Substitutions in a minibinder against an HPt domain protein

Target, an HPt (histidine-containing phosphotransfer) domain-containing protein from Tindallia californiensis: MVMIDIERFMNEAEIDQETARELYGLFLDDLVQQKDSLEKQIRMKDVSEICRTVHSIKGIAGTYYACQLEKKAAFVERVILSRELFPADQCDALLEEIIKTIHDTKMIMER

Starting binder, 87 residues: MSEELSEEERRERRERLAEGGLRVFARKIARGESHGPDELADFAQVLYRRFGMTLEELLKILRRLAESNPDDPEIQEAFRIIEEARR

Predicted complex (target, then binder):
Amino acid sequence: MVMIDIERFMNEAEIDQETARELYGLFLDDLVQQKDSLEKQIRMKDVSEICRTVHSIKGIAGTYYACQLEKKAAFVERVILSRELFPADQCDALLEEIIKTIHDTKMIMER
Amino acid sequence: MSEELSEEERRERRERLAEGGLRVFARKIARGESHGPDELADFAQVLYRRFGMTLEELLKILRRLAESNPDDPEIQEAFRIIEEARR
Repeated sequence: MVMIDIERFMNEAEIDQETARELYGLFLDDLVQQKDSLEKQIRMKDVSEICRTVHSIKGIAGTYYACQLEKKAAFVERVILSRELFPADQCDALLEEIIKTIHDTKMIMER
Repeated sequence: MSEELSEEERRERRERLAEGGLRVFARKIARGESHGPDELADFAQVLYRRFGMTLEELLKILRRLAESNPDDPEIQEAFRIIEEARR
């Protein structure tokens, strides 16, 4: 299953593979930073900061066609906004998807 | 891979990268697949961290993209939506 639709990204952006790799390098840097922030926020159970971070991840994942990550982030955001206390299982699942997306992004940059 | 770039070449690269992301952004907005200004702000932050490009600079690039592509309804609609939200 394709985790990141780079072909669609390149076609819609009207760019070559070298330029796409540069843009995905920016995505990778952001994901690593967001993962570190989210891990800290989860340990602190800081629900408002988690929601802000998750919203940001949803946005950038959508731009880069990391579709599974976008879906997972959107789901976590919806759970938080429905006034659940702390969605531990959903946060763990999101962290797993971030890790997978980081791996997939690295593969794109190495091709 | 590119070798060391001149200042002009670095500027052209940054603009090319911004335009690429803006085109994707426009396609997604036009299809109702984007949440609009928040996603643009997230992309602008990525560009700011790497290149110091501000959101205002990115918005100028979007305007130029719309002016340069009068026959592209998705780019035109994205520009309209962003201008309205910024009001």

The site was mostly helical. On the target, an acidic stretch at Glu12 and Glu14 lay beside a patch formed by Phe9, Ala13, Gly62, Thr63 and Tyr65, with Glu70 nearby. The binder's first helix covered this region. Its second helix lay over target Leu26, Asp29 and Asp30 and reached His55 and Ser56. All structures were computed, and each binding outcome was a prediction from a modeled interface, not a measurement.

Each variant was compared with the baseline, the best design up to that point. Substitutions always refer to the binder.

1. It seemed that p.Asp42His, placed in the starting design, was highly favorable to predicted binding. Binder Asp42 had rested against target Ser56, whereas histidine only grazed target Asp30. Elsewhere, binder Phe25 gained contact with target Thr63, and binder His35 with target His55 and Gly59, while some first-helix contacts were lost. The benefit may have come from this resettling, since the histidine itself touched so little. The variant became the baseline.

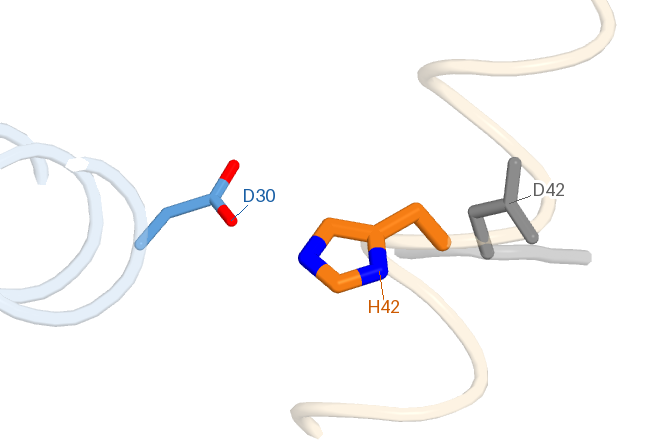
The p.Asp42His site by target Asp30, with the old binder laid onto the new pose, the old side chain gray, the new one orange and the target's residues blue. The close-ups each come from a single predicted structure, whose polar contacts are dashed; the description keeps to bonds found in a majority of the models.

2. Scoring of p.Val24Asn/p.Lys28Arg/p.Phe43Trp placed it below the baseline in predicted binding. Binder Val24 had touched target Phe9; asparagine also reached Glu12, Ala13 and Tyr65, hydrogen bonding to Tyr65 and the Thr63 backbone. Binder Arg28 traded lysine's hydrogen bond to target Thr63 for one to the Gly62 backbone. Binder Trp43 kept target Leu23 but exchanged Leu26 for Tyr64. The added hydrogen bonds did not ensure a gain, and this variant alone could not show which substitution was responsible. The baseline stayed.

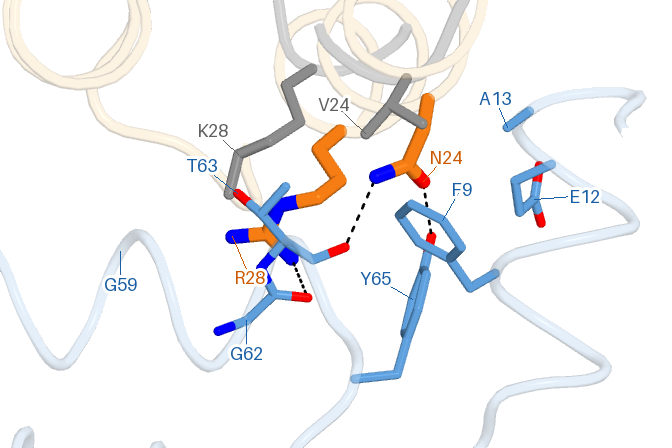
The p.Val24Asn/p.Lys28Arg sites with target Phe9, Gly62, Thr63 and Tyr65.

3. In the binder, p.Val24Asn/p.Lys28Arg/p.His42Glu was expected to raise affinity for the target. The pose shifted. Binder Asn24 again went beyond valine's contact with target Phe9, touching Ala13 and hydrogen bonding to Tyr65 and the Thr63 backbone. Binder Arg28 left target Thr63, bonded to the Gly62 backbone, lay against Tyr65 and formed a salt bridge with Glu70. Binder Glu42 hydrogen bonded to target Ser56, which histidine had not done. The gain could not be assigned to any one substitution, and all three entered the baseline.

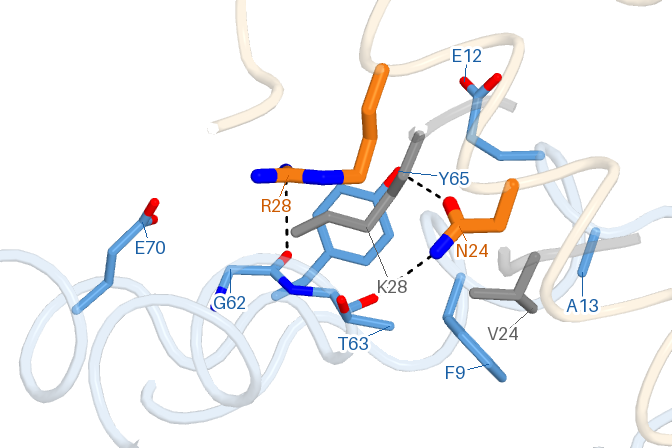
The p.Val24Asn/p.Lys28Arg sites with target Phe9, Gly62, Thr63, Tyr65 and Glu70.

4. For p.Asn24Asp versus the baseline, predicted binding gave a large advantage to the baseline. The variant could not be placed reliably on the target, so its contacts were unknown. Aspartate has nearly the shape of asparagine, but cannot donate a hydrogen bond to a backbone carbonyl such as that of target Thr63. It would also bring negative charge near target Glu12.

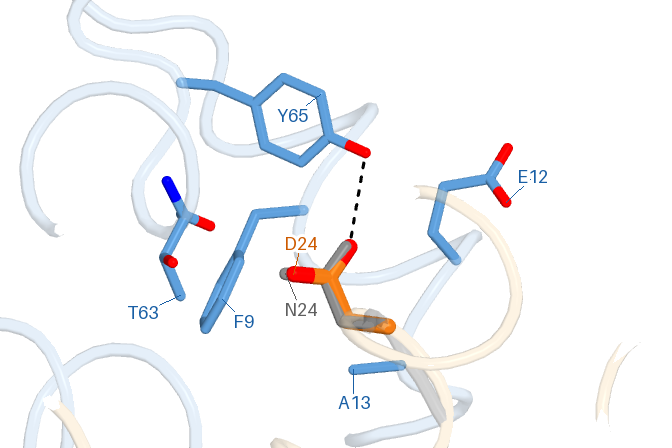
The p.Asn24Asp site with target Phe9, Glu12, Ala13, Thr63 and Tyr65.

5. The substitution p.Phe43Trp was worth a look because it severely impaired predicted binding. Binder Phe43 had leaned on target Leu23, and with tryptophan no dependable binding mode emerged. The larger ring may have been hard to accommodate. That also made it a plausible cause of the setback in variant 2, although the background differed at binder position 42. Phenylalanine stayed.

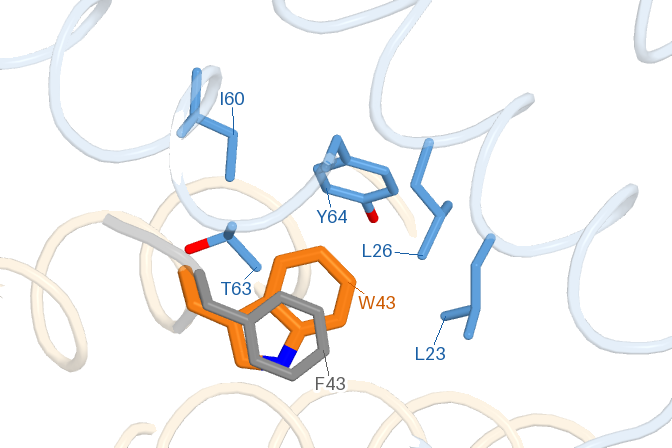
The p.Phe43Trp site with target Leu23, Leu26, Ile60 and Tyr64.

6. The p.Leu17Met/p.Arg28Ala/p.Phe51Leu variant showed much poorer computed binding and was dropped. In the baseline, binder Leu17 had touched target Glu22 and Leu23, and binder Phe51 had touched target Leu26. The variant's placement was uncertain, but alanine could not have supplied arginine's bonds to target Gly62 and Glu70. The two hydrophobic replacements may have contributed as well.

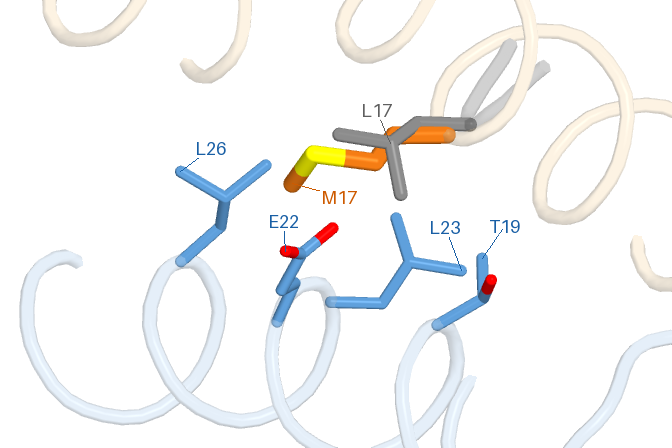
The p.Leu17Met site with target Thr19, Glu22, Leu23 and Leu26.

7. It seemed that p.Arg27Tyr/p.Leu47Phe/p.Arg50Lys, placed in the baseline, was very unfavorable to predicted binding. No trustworthy complex resulted. Tyrosine removed the charge that binder Arg27 had paired with target Glu14, and phenylalanine added bulk where binder Leu47 had just brushed target Leu26. Lysine kept the charge facing target Asp29 but shortened its reach. These effects could not be separated, and none of the substitutions was kept.

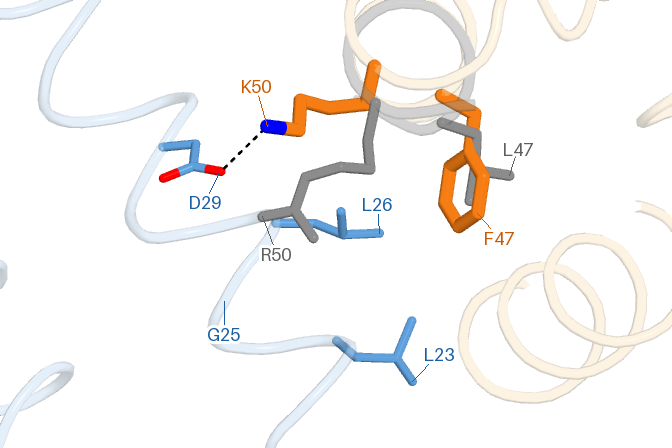
The p.Leu47Phe/p.Arg50Lys sites with target Leu23, Gly25, Leu26 and Asp29.

8. Scoring of p.Asn24Tyr/p.Glu39Gln/p.Arg50Phe put its predicted binding far below the baseline, with its position on the target unresolved. Aromatic rings replaced both the compact amide of binder Asn24 and the charge that binder Arg50 had offered target Asp29. Either could have been costly. Binder Glu39 had only skimmed target Gly59 and Thr63, but its replacement could not be cleared of a role. The baseline held.

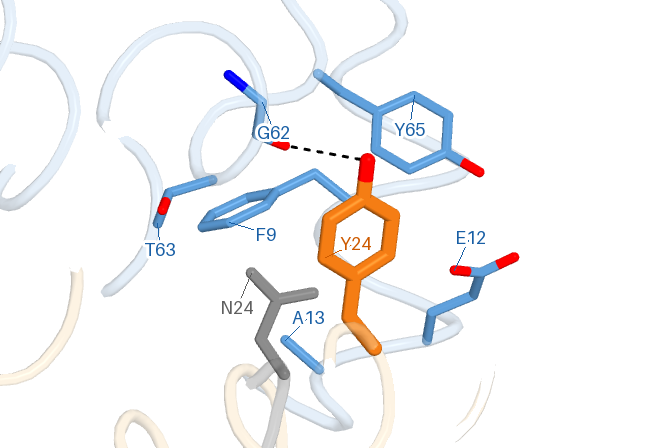
The p.Asn24Tyr site with target Phe9, Ala13, Thr63 and Tyr65.

9. In the binder, p.Asn24Ile was expected to lower affinity sharply. Isoleucine sat against target Phe9, Glu12, Ala13, Thr63 and Tyr65, but lacked asparagine's hydrogen bonds to the last two. The binder's second helix gained contacts with target His55, Gly59 and Ile60 and lost one with Gln33. Broader packing apparently could not replace the hydrogen bonds, so asparagine was retained.

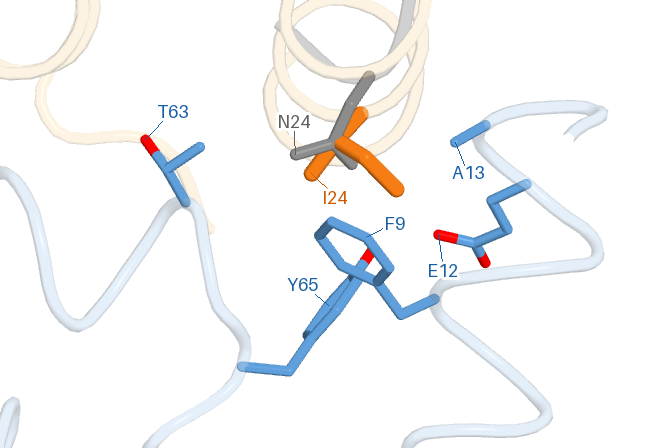
The p.Asn24Ile site with target Phe9, Glu12, Ala13, Thr63 and Tyr65.

10. For p.Arg28Ser versus the baseline, computed binding favored the baseline by a wide margin. The variant had no well-defined docking position. Serine is short and neutral, so it probably could neither reach the target Gly62 backbone nor replace the salt bridge with Glu70. This single substitution supported the suspicion that losing arginine had hurt variant 6.

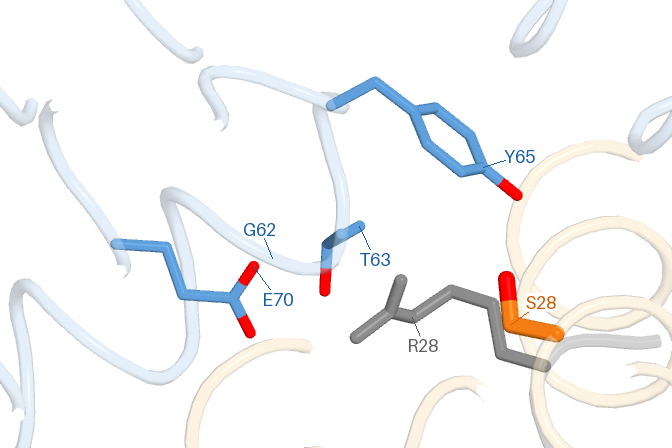
The p.Arg28Ser variant laid onto the earlier design's pose, with target Gly62, Thr63, Tyr65 and Glu70.

11. The substitution p.Val46Gly was worth a look because it improved predicted binding. Binder Val46 had contacted target Leu26, Asp30 and Ile60, while glycine scarcely met Leu26. Binder Leu47 now settled against target Leu26, and binder Leu17 against target Thr19. On the other hand, binder Arg49 lost its hydrogen bond to target Gln33, and binder Glu42 came near the like charge of target Asp30. Removing the side chain may have let the helix seat better, though the contacts did not clearly explain the gain. The variant became the baseline.

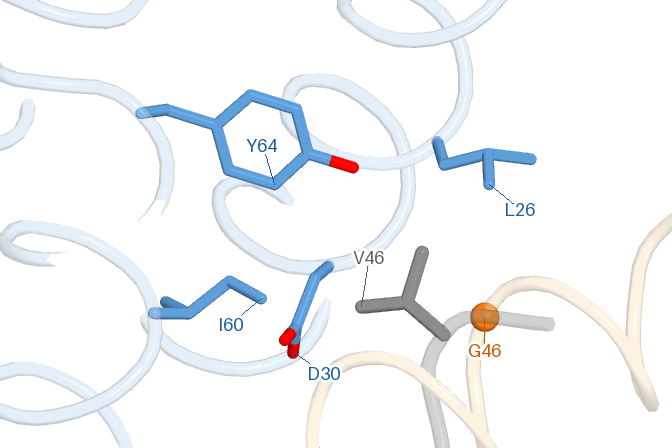
The p.Val46Gly site with target Leu26, Asp30, Ile60 and Tyr64.

12. The p.Glu39Pro variant showed much poorer predicted binding and gave no reliable complex. Binder Glu39 had made little contact with the target, so lost interactions seemed an unlikely cause. Proline lacks a backbone amide hydrogen and restricts the chain, and it may have distorted the binder's second helix. Glutamate stayed.

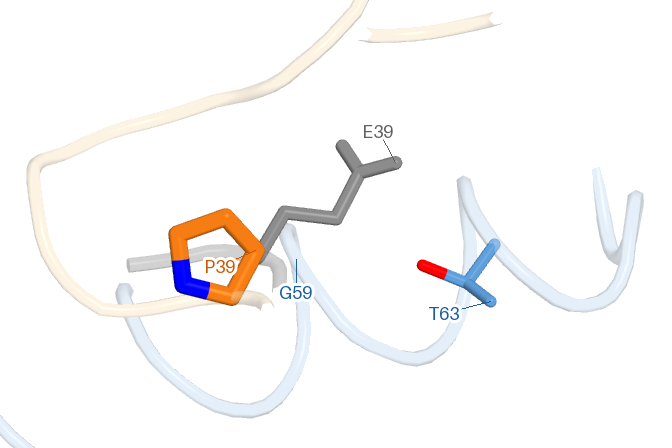
The p.Glu39Pro site with target Gly59 and Thr63.

13. It seemed that p.Leu17Lys/p.Arg28Tyr/p.Arg31Glu, placed in the baseline, was strongly unfavorable to modeled binding. The new contacts could not be established. Lysine put a charge where binder Leu17 had lain against target Thr19, Glu22 and Leu23. Tyrosine removed the positive partner of target Glu70, and glutamate reversed the charge facing target Glu12. Any of these could have mattered, and the variant was set aside.

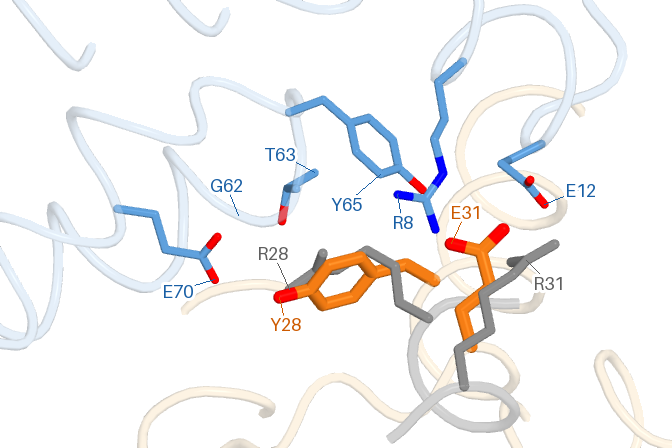
The p.Arg28Tyr/p.Arg31Glu sites laid onto the earlier design's pose, with target Arg8, Glu12, Tyr65 and Glu70.

14. Scoring of p.Asn24Pro/p.Arg28Ile/p.His35Phe ranked it far beneath the baseline in predicted binding, without a credible pose. Binder His35, in the loop, had touched target Lys58 and hydrogen bonded to Glu70. All three substitutions removed hydrogen-bonding side chains, and proline may also have disturbed the binder's first helix. Their separate costs were unknown, and none was carried forward.

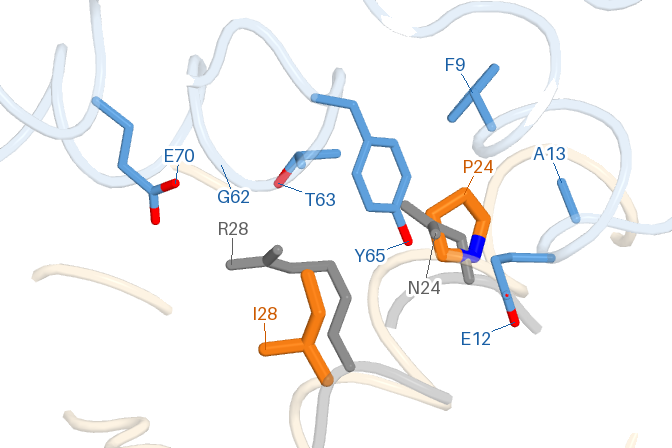
The p.Asn24Pro/p.Arg28Ile sites laid onto the earlier design's pose, with target Phe9, Gly62, Thr63, Tyr65 and Glu70.

15. In the binder, p.Arg50Leu was expected to lower affinity greatly. Binder Arg50 had lain along target Gly25 and Leu26, hydrogen bonding to the Gly25 backbone and pairing with Asp29. Leucine could offer only nonpolar contact, and the variant found no convincing placement. This suggested that the charged tip of arginine mattered, and the baseline was kept.

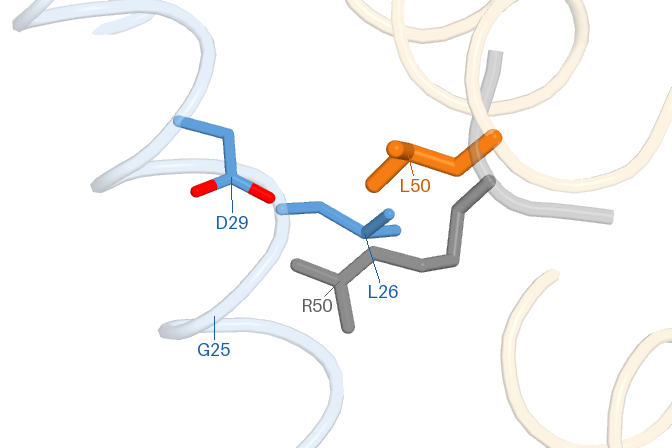
The p.Arg50Leu site with target Gly25, Leu26 and Asp29.

16. For p.Arg28Glu versus the baseline, the predicted binding advantage went heavily to the baseline. The variant's arrangement on the target was uncertain. Glutamate could not donate arginine's hydrogen bond to the target Gly62 backbone, and would probably repel target Glu70. Arginine stayed.

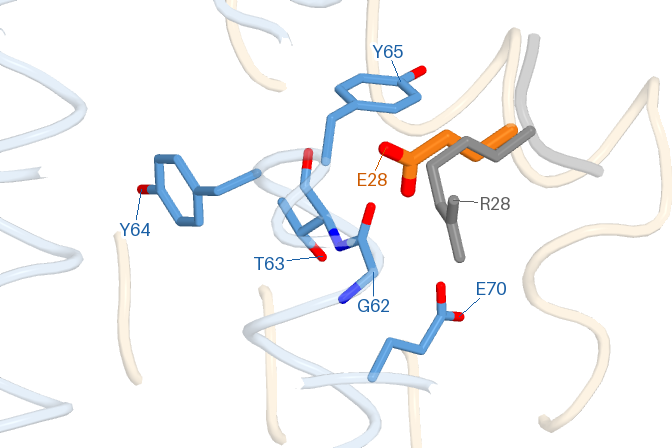
The p.Arg28Glu variant laid onto the earlier design's pose, with target Gly62, Thr63, Tyr65 and Glu70.

The best design overall was variant 11, which differed from the start by p.Val24Asn/p.Lys28Arg/p.Asp42Glu/p.Val46Gly. Its predicted binding was far better than that of the starting binder, and its interface was modeled with confidence.

Final binder: MSEELSEEERRERRERLAEGGLRNFARRIARGESHGPDELAEFAQGLYRRFGMTLEELLKILRRLAESNPDDPEIQEAFRIIEEARR

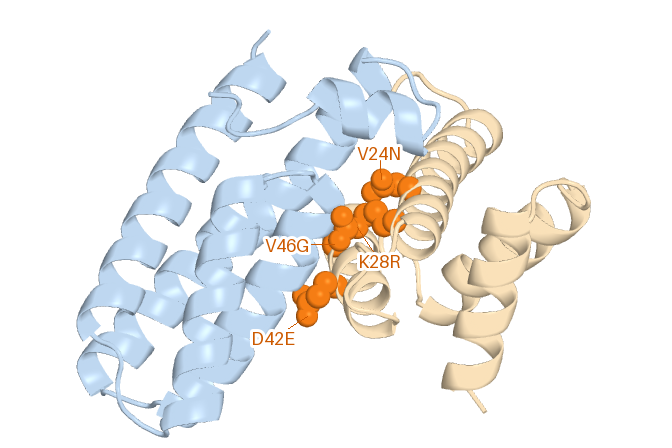
The whole final complex, with the target pale blue, the binder pale orange and the side chains that differ from the start as orange spheres.

On the binder's first helix, the predictions favored hydrogen-bond donors that reached the target's backbone. Position 24 did best with asparagine, a small neutral amide bonded to target Thr63 and Tyr65. Position 28 did best with arginine, long enough to span target Gly62 and Glu70. Around them, binder Arg23, Arg27 and Arg31 paired with the target's acidic stretch and binder Leu17 covered target Leu23, although none of these was tested alone.

On the binder's second helix, the predictions favored arginine at 50 opposite target Asp29, phenylalanine over tryptophan at 43, and glycine over valine at 46. At 42, histidine outperformed aspartate, while the final glutamate, bonded to target Ser56, arrived only with other substitutions. The changes to avoid in the binder were acidic or hydrophobic residues at 24, short or acidic residues at 28, proline at 39, a larger ring at 43 and a nonpolar residue at 50.